# Side-chain changes in a minibinder against Colwellia ApaG

The target is the protein ApaG from Colwellia, or possibly one domain of it. The site is a face of β-strands with adjoining loops, against which an 87-residue minibinder lays its second helix.

Target sequence: MKENSTLSTVESNAIGYDISVSVKTEYIAAQLIENEKNYVFSYTISITNNSNKSVKLLSRYWLITDGDNNTSTVAGEGVIGKQPIIAPENTYTYTSGCILKTPVGTMQGHYQMLSDDRDLQQVEIPVFGLAQPNILN

Starting binder sequence: MQYFLLKVEDISEETKREVRELIEEFIRSRKADYGEYSKLEITLYEDGSVVLYGEDDELTIAIVHLLMFLVKNGYDPELRRISKDEI

Here is the predicted structure of the unmutated complex.
Amino acid sequence: MKENSTLSTVESNAIGYDISVSVKTEYIAAQLIENEKNYVFSYTISITNNSNKSVKLLSRYWLITDGDNNTSTVAGEGVIGKQPIIAPENTYTYTSGCILKTPVGTMQGHYQMLSDDRDLQQVEIPVFGLAQPNILN
Amino acid sequence: MQYFLLKVEDISEETKREVRELIEEFIRSRKADYGEYSKLEITLYEDGSVVLYGEDDELTIAIVHLLMFLVKNGYDPELRRISKDEI
């Protein structure tokens, strides 16, 4: 039996702005790279702008922690090469991924968003898990 | 900068065409809107092998998208790090 997806829903709101973030993760495969097992995951992020102003996603920051408590960070402008503008009541969805040295781990982070009126805000993404199905036992 | 080889046994011509489209869309999306100076290079070979050259999360994202597509289409792709001389 093989299950390749785990649905996780994470909501993040900043004071004065209402931005909802949901995350769906999926285990894709294990790969042997230079005789070390690596575990490939995808994550699909949906960002809904529940405010009355357009927001532009400027940058992202991820803290990634594997099952051995080794951490790494990813930071940069935009997501998947884009700085989308999300209009009121619209949702922007994208898929990205990471490769862990362990079959479980976590991600957490934030986005920097710029509103129409030049208000800069940080949208927190609470920790979510990455796990190979049936890893218990 | 690193080279990776993604190898797939017996890939169909239809799936190979879909992989080409995925690569082209990925490359096009990187160039949209911002005049990006990306160093990611992806080459699809006639036997269905893919060589990726790049670094950091740009390379990882490309690898994950290709693996995800191939696995969901029933393939068992193999990924390994290679050197330029192995191409």
């Amino acid at each position: 039996m093989k299950e390749n997806s785990t649905l996780s829903t994470v909501e993040s709101n900043a004071i004065g702005y209402d931005i909802s973030v949901s995350v769906k993760t999926e285990y894709i495969a294990a790969q042997l790279i230079e005789n070390e097992k690596n575990y490939v995951f995808s994550y699909t992020i949906s960002i809904t702008n529940n405010s009355n102003k357009s927001v532009k996603l400027l940058s992202r920051y991820w803290l990634i922690t594997d099952g051995d408590n080794n951490t790494s960070t990813v930071a940069g402008e935009g997501v998947i090469g884009k700085q989308p503008i999300i209009a009121p009541e619209n949702t922007y969805t994208y898929t990205s991924g990471c490769i862990l040295k362990t079959p479980v781990g976590t991600m957490q982070g934030h986005y920097q968003m710029l509103s129409d009126d030049r208000d800069l805000q940080q949208v927190e993404i609470p920790v979510f898990g990455l796990a190979q199905p049936n890893i218990l036992n | 900068m690193q080279y990776f080889l993604l190898k797939v046994e017996d890939i169909s011509e239809e799936t190979k065409r879909e992989v080409r489209e995925l690569i082209e869309e990925f490359i096009r999306s990187r160039k949209a809107d911002y005049g990006e100076y990306s160093k990611l290079e992806i080459t699809l070979y006639e036997d269905g092998s893919v060589v990726l050259y790049g670094e950091d999360d740009e390379l990882t994202i490309a690898i994950v998208h290709l693996l995800m597509f191939l696995v969901k289409n029933g393939y068992d792709p193999e990924l390994r790090r290679i050197s330029k001389d192995e191409i």

All structures and binding effects described here are computed, and none has been measured. Each mutant is made from, and compared with, the best design so far, called the parent.

## V64->K/E78->M

Binder V64, on helix 2, rests against target V40 and G97, while binder E78, on strand 4, only grazes target Q31. The calculation strongly disfavors the double mutant and finds no reliable pose for it. Burying a lysine's charge at a nonpolar contact is the likely problem, though the two changes are not separated here.

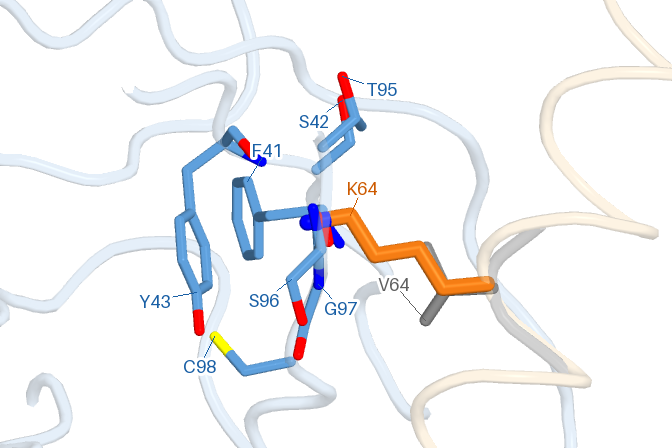
V64->K laid onto the parent's pose, with the old side chain gray, the new one orange and target residues, including S42, T95 and G97, blue. Each close-up shows one of several predicted models, with close polar atoms joined by dashes; the text follows the consensus of the predictions, so the two can differ.

## V64->W

The same valine, over target V40 and G97, now becomes tryptophan. This mutant underperforms badly in silico and cannot be placed with confidence. Tryptophan keeps the position hydrophobic, so the trouble is probably size: a helix lying this close to the sheet has little room for an indole.

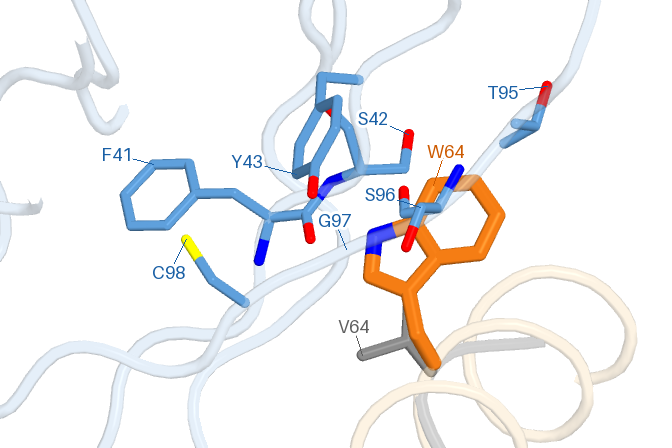
V64->W laid onto the parent's pose, near target S42, T95 and G97.

## F4->K

Binder F4, on strand 1, leans on target I33. Lysine here is heavily disfavored by the calculation, and no dependable complex emerges. A flexible, charged side chain presumably cannot cover the isoleucine as the ring does, and the binder's own packing may suffer too.

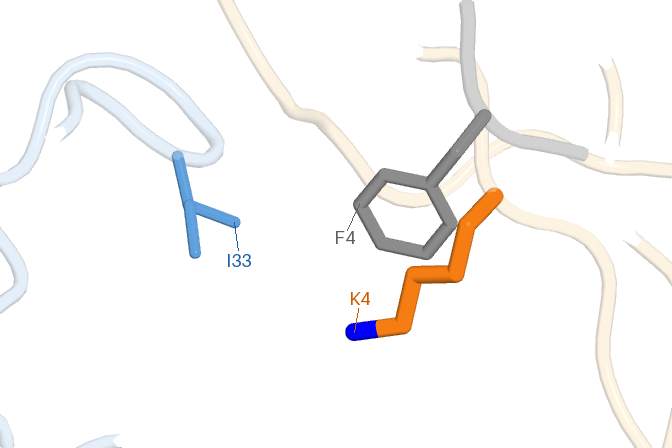
F4->K beside target I33.

## L79->P

Binder L79, on strand 4, touches target Q31 and I33 and hydrogen-bonds to Q31 through its backbone. In silico, the proline mutant underperforms by a wide margin, with no trustworthy pose. Proline lacks an amide hydrogen and fits poorly in strands, so it may disrupt both the backbone interaction and the packing.

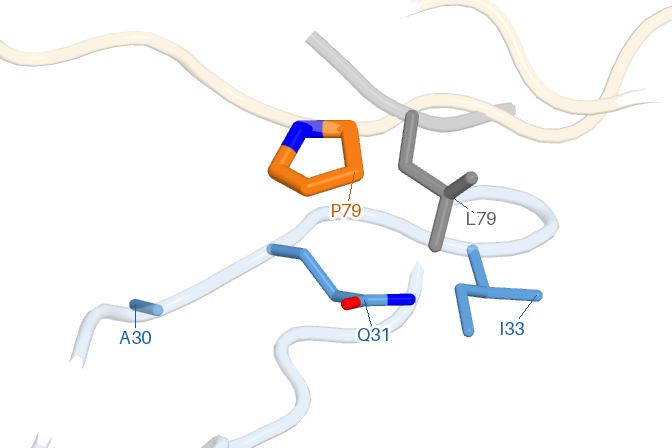
L79->P near target A30, Q31 and I33.

## L67->G

On helix 2, binder L67 lies against target Q31 and V40. Glycine is strongly disfavored, and the calculation settles on no clear arrangement. Removing the side chain probably leaves a hole at the interface while also loosening the helix.

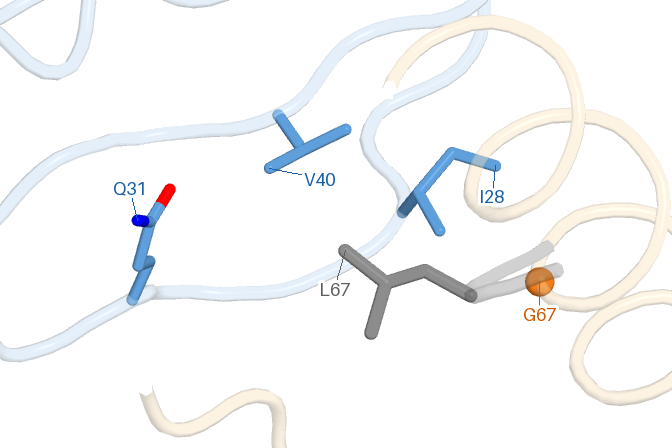
L67->G facing target I28, Q31 and V40.

## H65->L

Binder H65, also on helix 2, makes a hydrogen bond to the backbone of target T95. The mutant far outperforms the parent in silico and replaces it. Leucine packs against T95, and binder V64 gains a contact with target I99. Histidine's hydrogen bond may not have repaid the cost of taking a polar ring out of water, a cost leucine avoids.

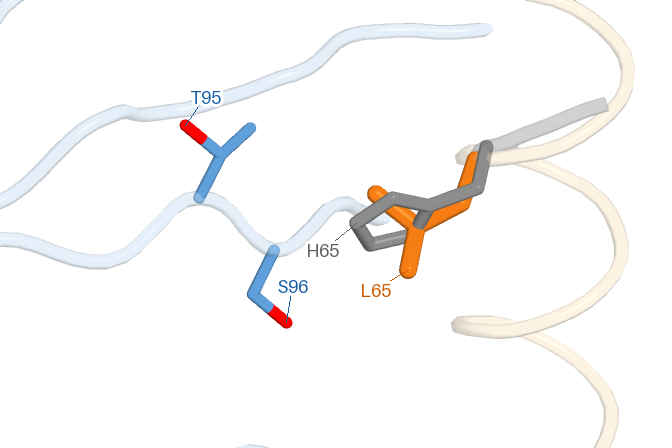
H65->L beside target T95 and S96.

## R81->K

Binder R81, on strand 4, lies along target E34 and forms a salt bridge with it. Lysine is favored by the calculation and is carried forward. It keeps both the packing and the salt bridge, so the contacts do not explain the preference.

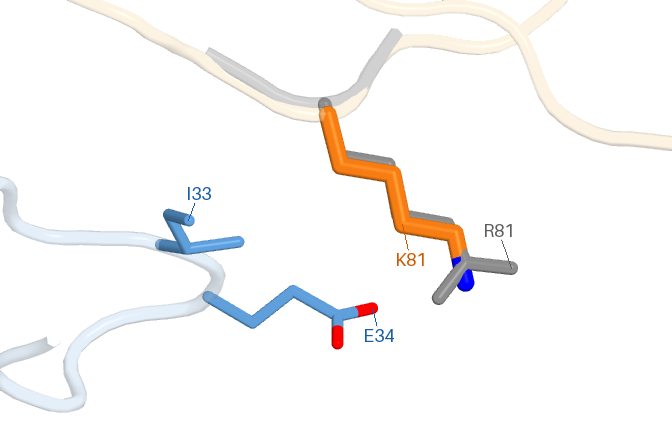
R81->K near target I33 and E34.

## D33->Q

From helix 1, binder D33 meets the target loop at G81 and K82, hydrogen-bonding to the backbone of K82. This mutant underperforms in silico and is dropped. Glutamine retains only the G81 contact, suggesting that the shorter, negatively charged aspartate better suits the lysine-bearing loop.

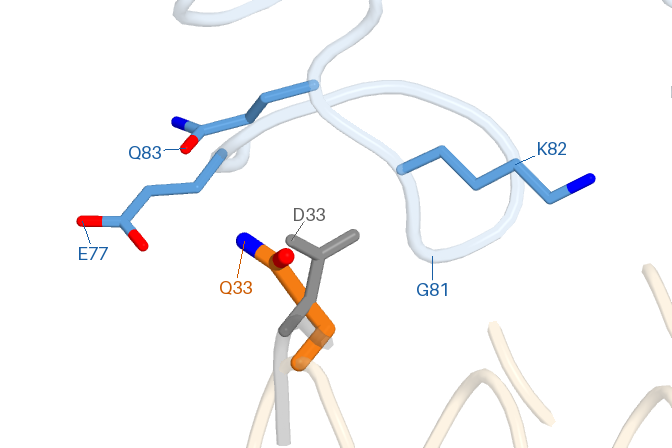
D33->Q near target E77, G81, K82 and Q83.

## P77->N

Binder P77 sits in the loop before strand 4, where its backbone hydrogen-bonds to target Q31. The calculation disfavors asparagine by a large margin. The new residue also bonds to Q31, but binder V64 loses touch with target V40. Proline's rigidity may help hold the loop and the neighboring helix in position.

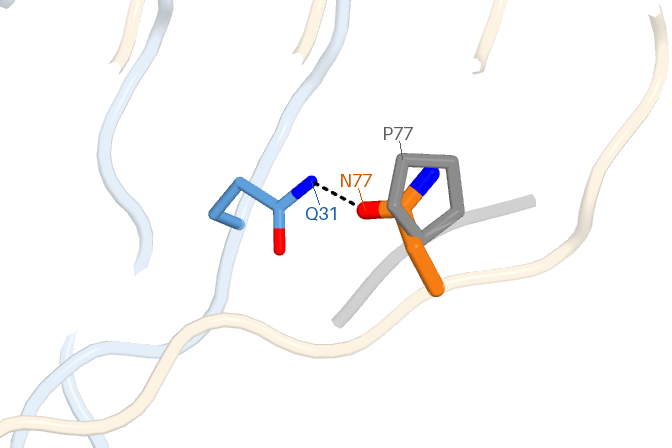
P77->N beside target Q31.

## M68->K/E78->K

Binder M68, on helix 2, contacts target I28 and T95, whereas binder E78 hardly reaches target Q31. Together the changes outperform the parent in silico, and both are kept. Binder K68 still lies on I28 and adds a salt bridge to target E26 and a hydrogen bond to target S42, while binder K78 stays peripheral. Lysine's hydrocarbon stem and charged tip seem well matched to the mixed surface opposite position 68, but neither change is tested alone.

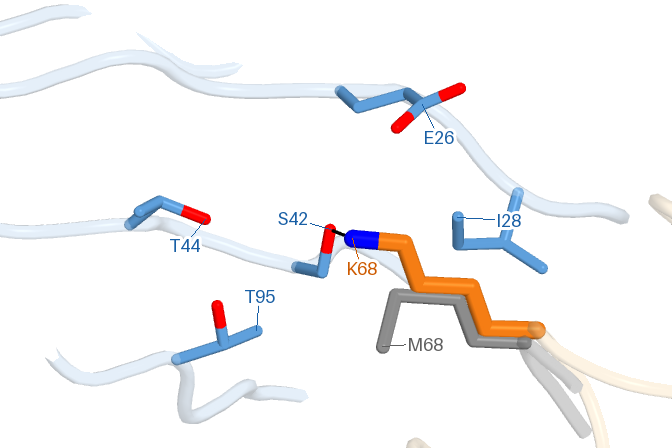
M68->K among target E26, I28, S42 and T95.

## K78->Y

The newly installed binder K78 makes only glancing contact with target Q31. Tyrosine is strongly disfavored by the calculation. It touches Q31 just as lightly, so the interface offers no explanation; an effect on the binder's charge or fold is possible.

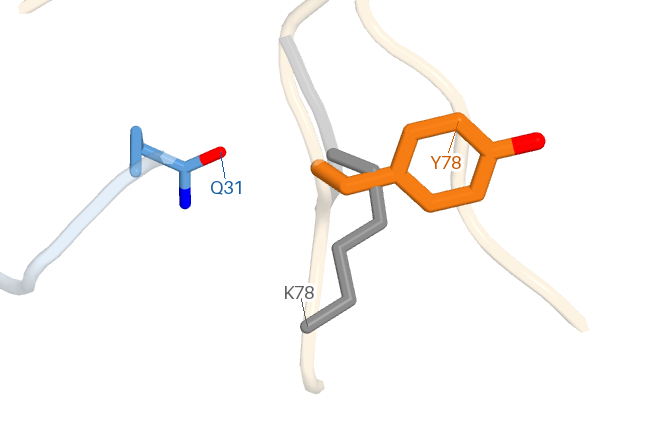
K78->Y near target Q31.

## R30->S/L67->F

Binder R30, on helix 1, brushes target I80 and G81, and binder L67 sits on target Q31 and V40. The pair underperforms severely in silico. Serine makes no lasting target contact, and phenylalanine leaves V40 to lie on target I28, A29 and Q31. Contacts are gained and lost elsewhere, the losses including the backbone bond from binder P77 to target Q31. The larger ring may shift the binder, although the serine could contribute.

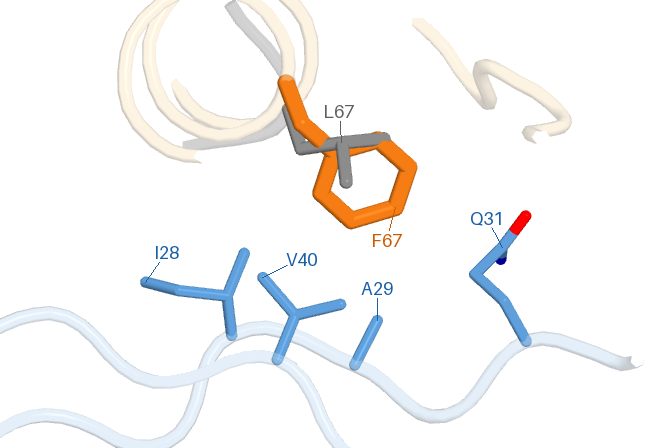
L67->F among target I28, A29, Q31 and V40.

## T60->Y

Binder T60, early in helix 2, rests on target I99. The calculation heavily disfavors tyrosine. The ring still touches I99, but farther along the helix binder K68 loses its bond to target S42, and binder V71 parts from target I28. Extra bulk at one end plausibly tilts the whole helix.

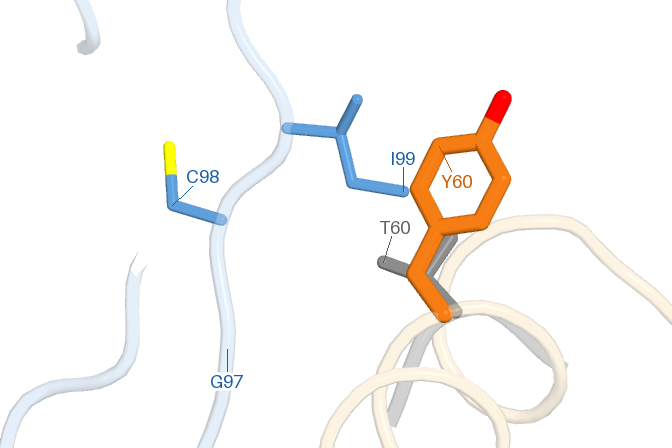
T60->Y beside target G97, C98 and I99.

## Y34->H/P77->T

Binder Y34, on helix 1, touches target G81 and hydrogen-bonds to the backbone of target E77; binder P77 has its backbone bond to target Q31. This mutant greatly underperforms the parent in silico. Histidine stays on G81 and bonds to that residue's backbone instead, while threonine bonds to Q31. On helix 2, binder V64, K68 and V71 lose their contacts with target V40, S42 and I28, respectively. The V40 loss echoes P77->N, casting suspicion on the proline change without clearing the histidine.

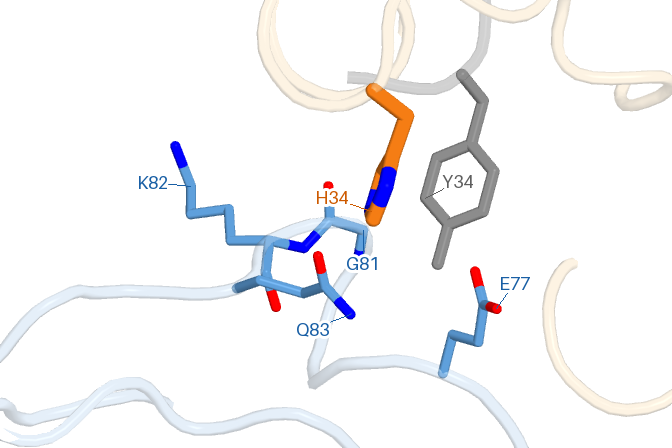
Y34->H near target E77, G81, K82 and Q83.

## D33->W/K68->Y

In this parent, binder D33 touches target G81 and K82 and forms a salt bridge with the latter, while binder K68 engages target E26, I28 and S42. The two aromatics are strongly disfavored by the calculation. Tryptophan lies on target G81 and Q83, and tyrosine on E26 and I28, but both salt bridges and the S42 bond are gone. The new packing apparently cannot make up for them, though each change's share is unknown.

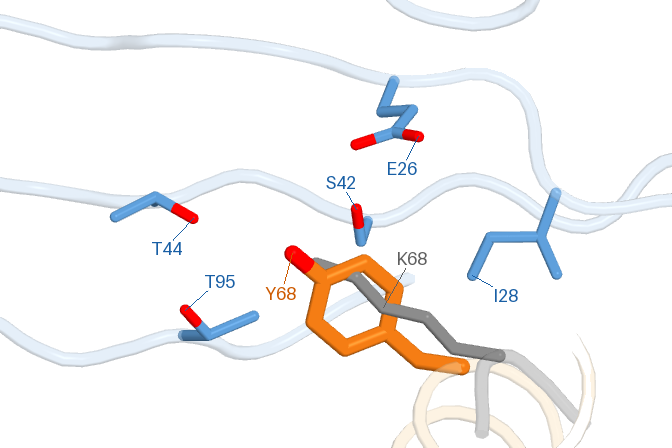
K68->Y among target E26, I28, S42 and T95.

## V64->L

Binder V64 now nestles against target V40, S42 and G97, and leucine adds a single carbon. The mutant underperforms drastically in silico, yielding no convincing pose. As with lysine and tryptophan, the side chain probably reaches too far for the gap between helix and sheet.

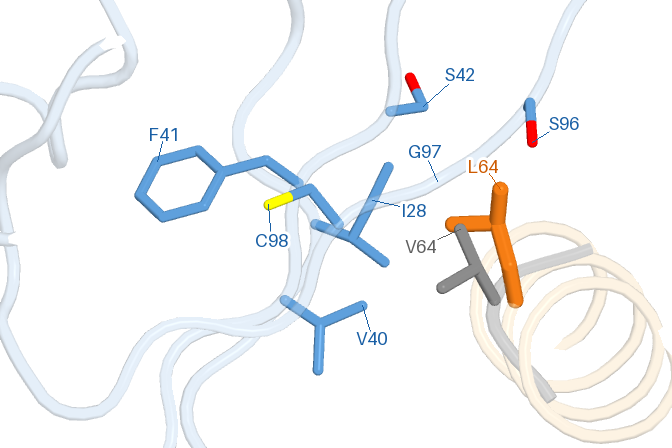
V64->L facing target V40, S42 and G97.

## R30->W

Binder R30 only skims target I80 and G81. Tryptophan is favored by the calculation, and this mutant becomes the parent. The indole settles on I80, and the neighboring contacts rearrange: binder Y34 trades target G81 for V79, I80 and K82, while binder D33 stops packing against target G81 and K82. Covering the loop's hydrophobic side chains likely outweighs those losses.

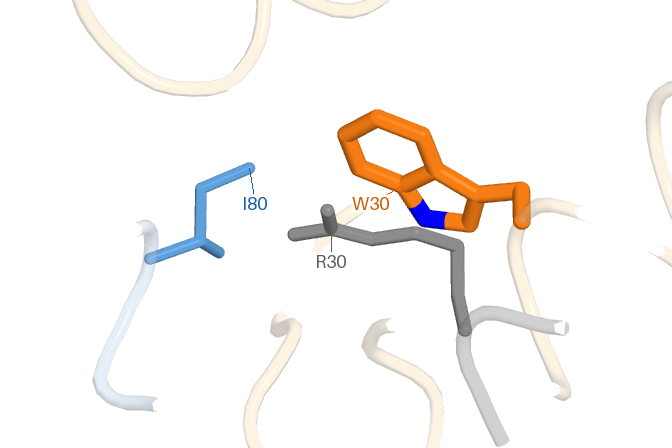
R30->W beside target I80, with the old binder laid onto the new pose.

## V64->L in the W30 background

In the new parent, binder V64 touches target V40, S42, G97, C98 and I99. The calculation again disfavors leucine by a wide margin. This time there is a pose, in which leucine keeps V40, G97 and C98 but loses S42 and I99. Compact, β-branched valine seems to fit this spot in either background.

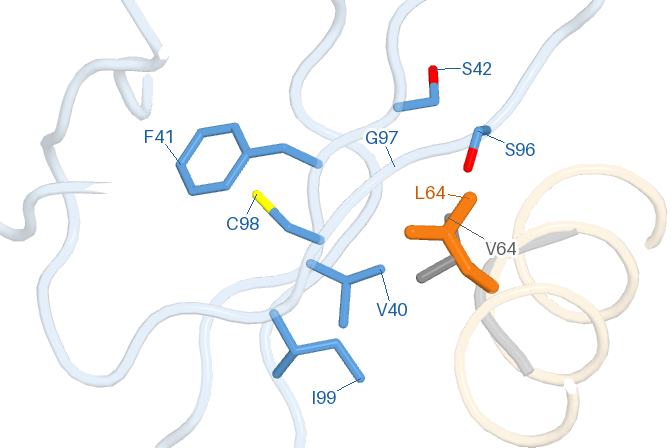
V64->L among target V40, S42, G97, C98 and I99.

## The best design and what the target asks of a binder

The best design is the R30->W mutant, which carries R30->W/H65->L/M68->K/E78->K/R81->K relative to the start. It far outperforms the starting binder in silico, and its interface is predicted with confidence.

Final binder sequence: MQYFLLKVEDISEETKREVRELIEEFIRSWKADYGEYSKLEITLYEDGSVVLYGEDDELTIAIVLLLKFLVKNGYDPKLRKISKDEI

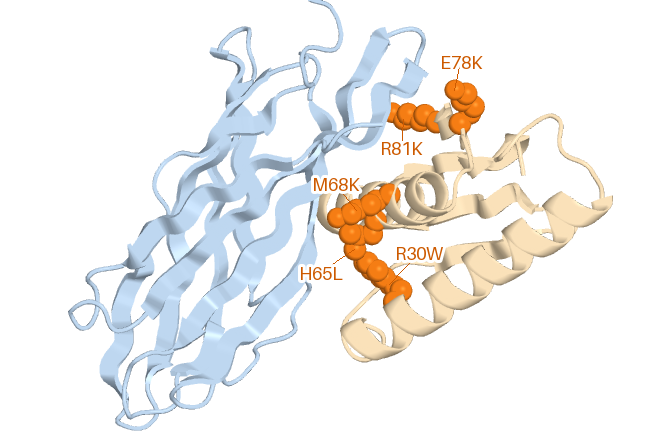
The whole final complex, with the target pale blue, the binder pale orange and the side chains that differ from the start as orange spheres.

The predictions favor a closely fitting, largely nonpolar helix across the target's strands. Binder T60 lies over target C98 and I99, a compact valine occupies position 64, and leucines at 65 and 67 cover target T95 and the Q31/V40 patch. On one flank, binder F4 and L79 supply hydrophobic cover for target I33, while the backbones of binder P77 and L79 hold target Q31. On the other, the aromatic binder residues W30 and Y34 cover the loop around target I80.

Positive charge is favored where it meets an acid, with binder K68 and K72 at target E26 and binder K81 at target E34. For predicted binding, the things to avoid are extra bulk at binder positions 60 and 64, charge at the nonpolar contacts, glycine at 67, proline at 79 and loss of the proline at 77. Tyrosine at binder position 78 is also strongly disfavored, so even a residue that scarcely touches the target cannot be assumed free to change.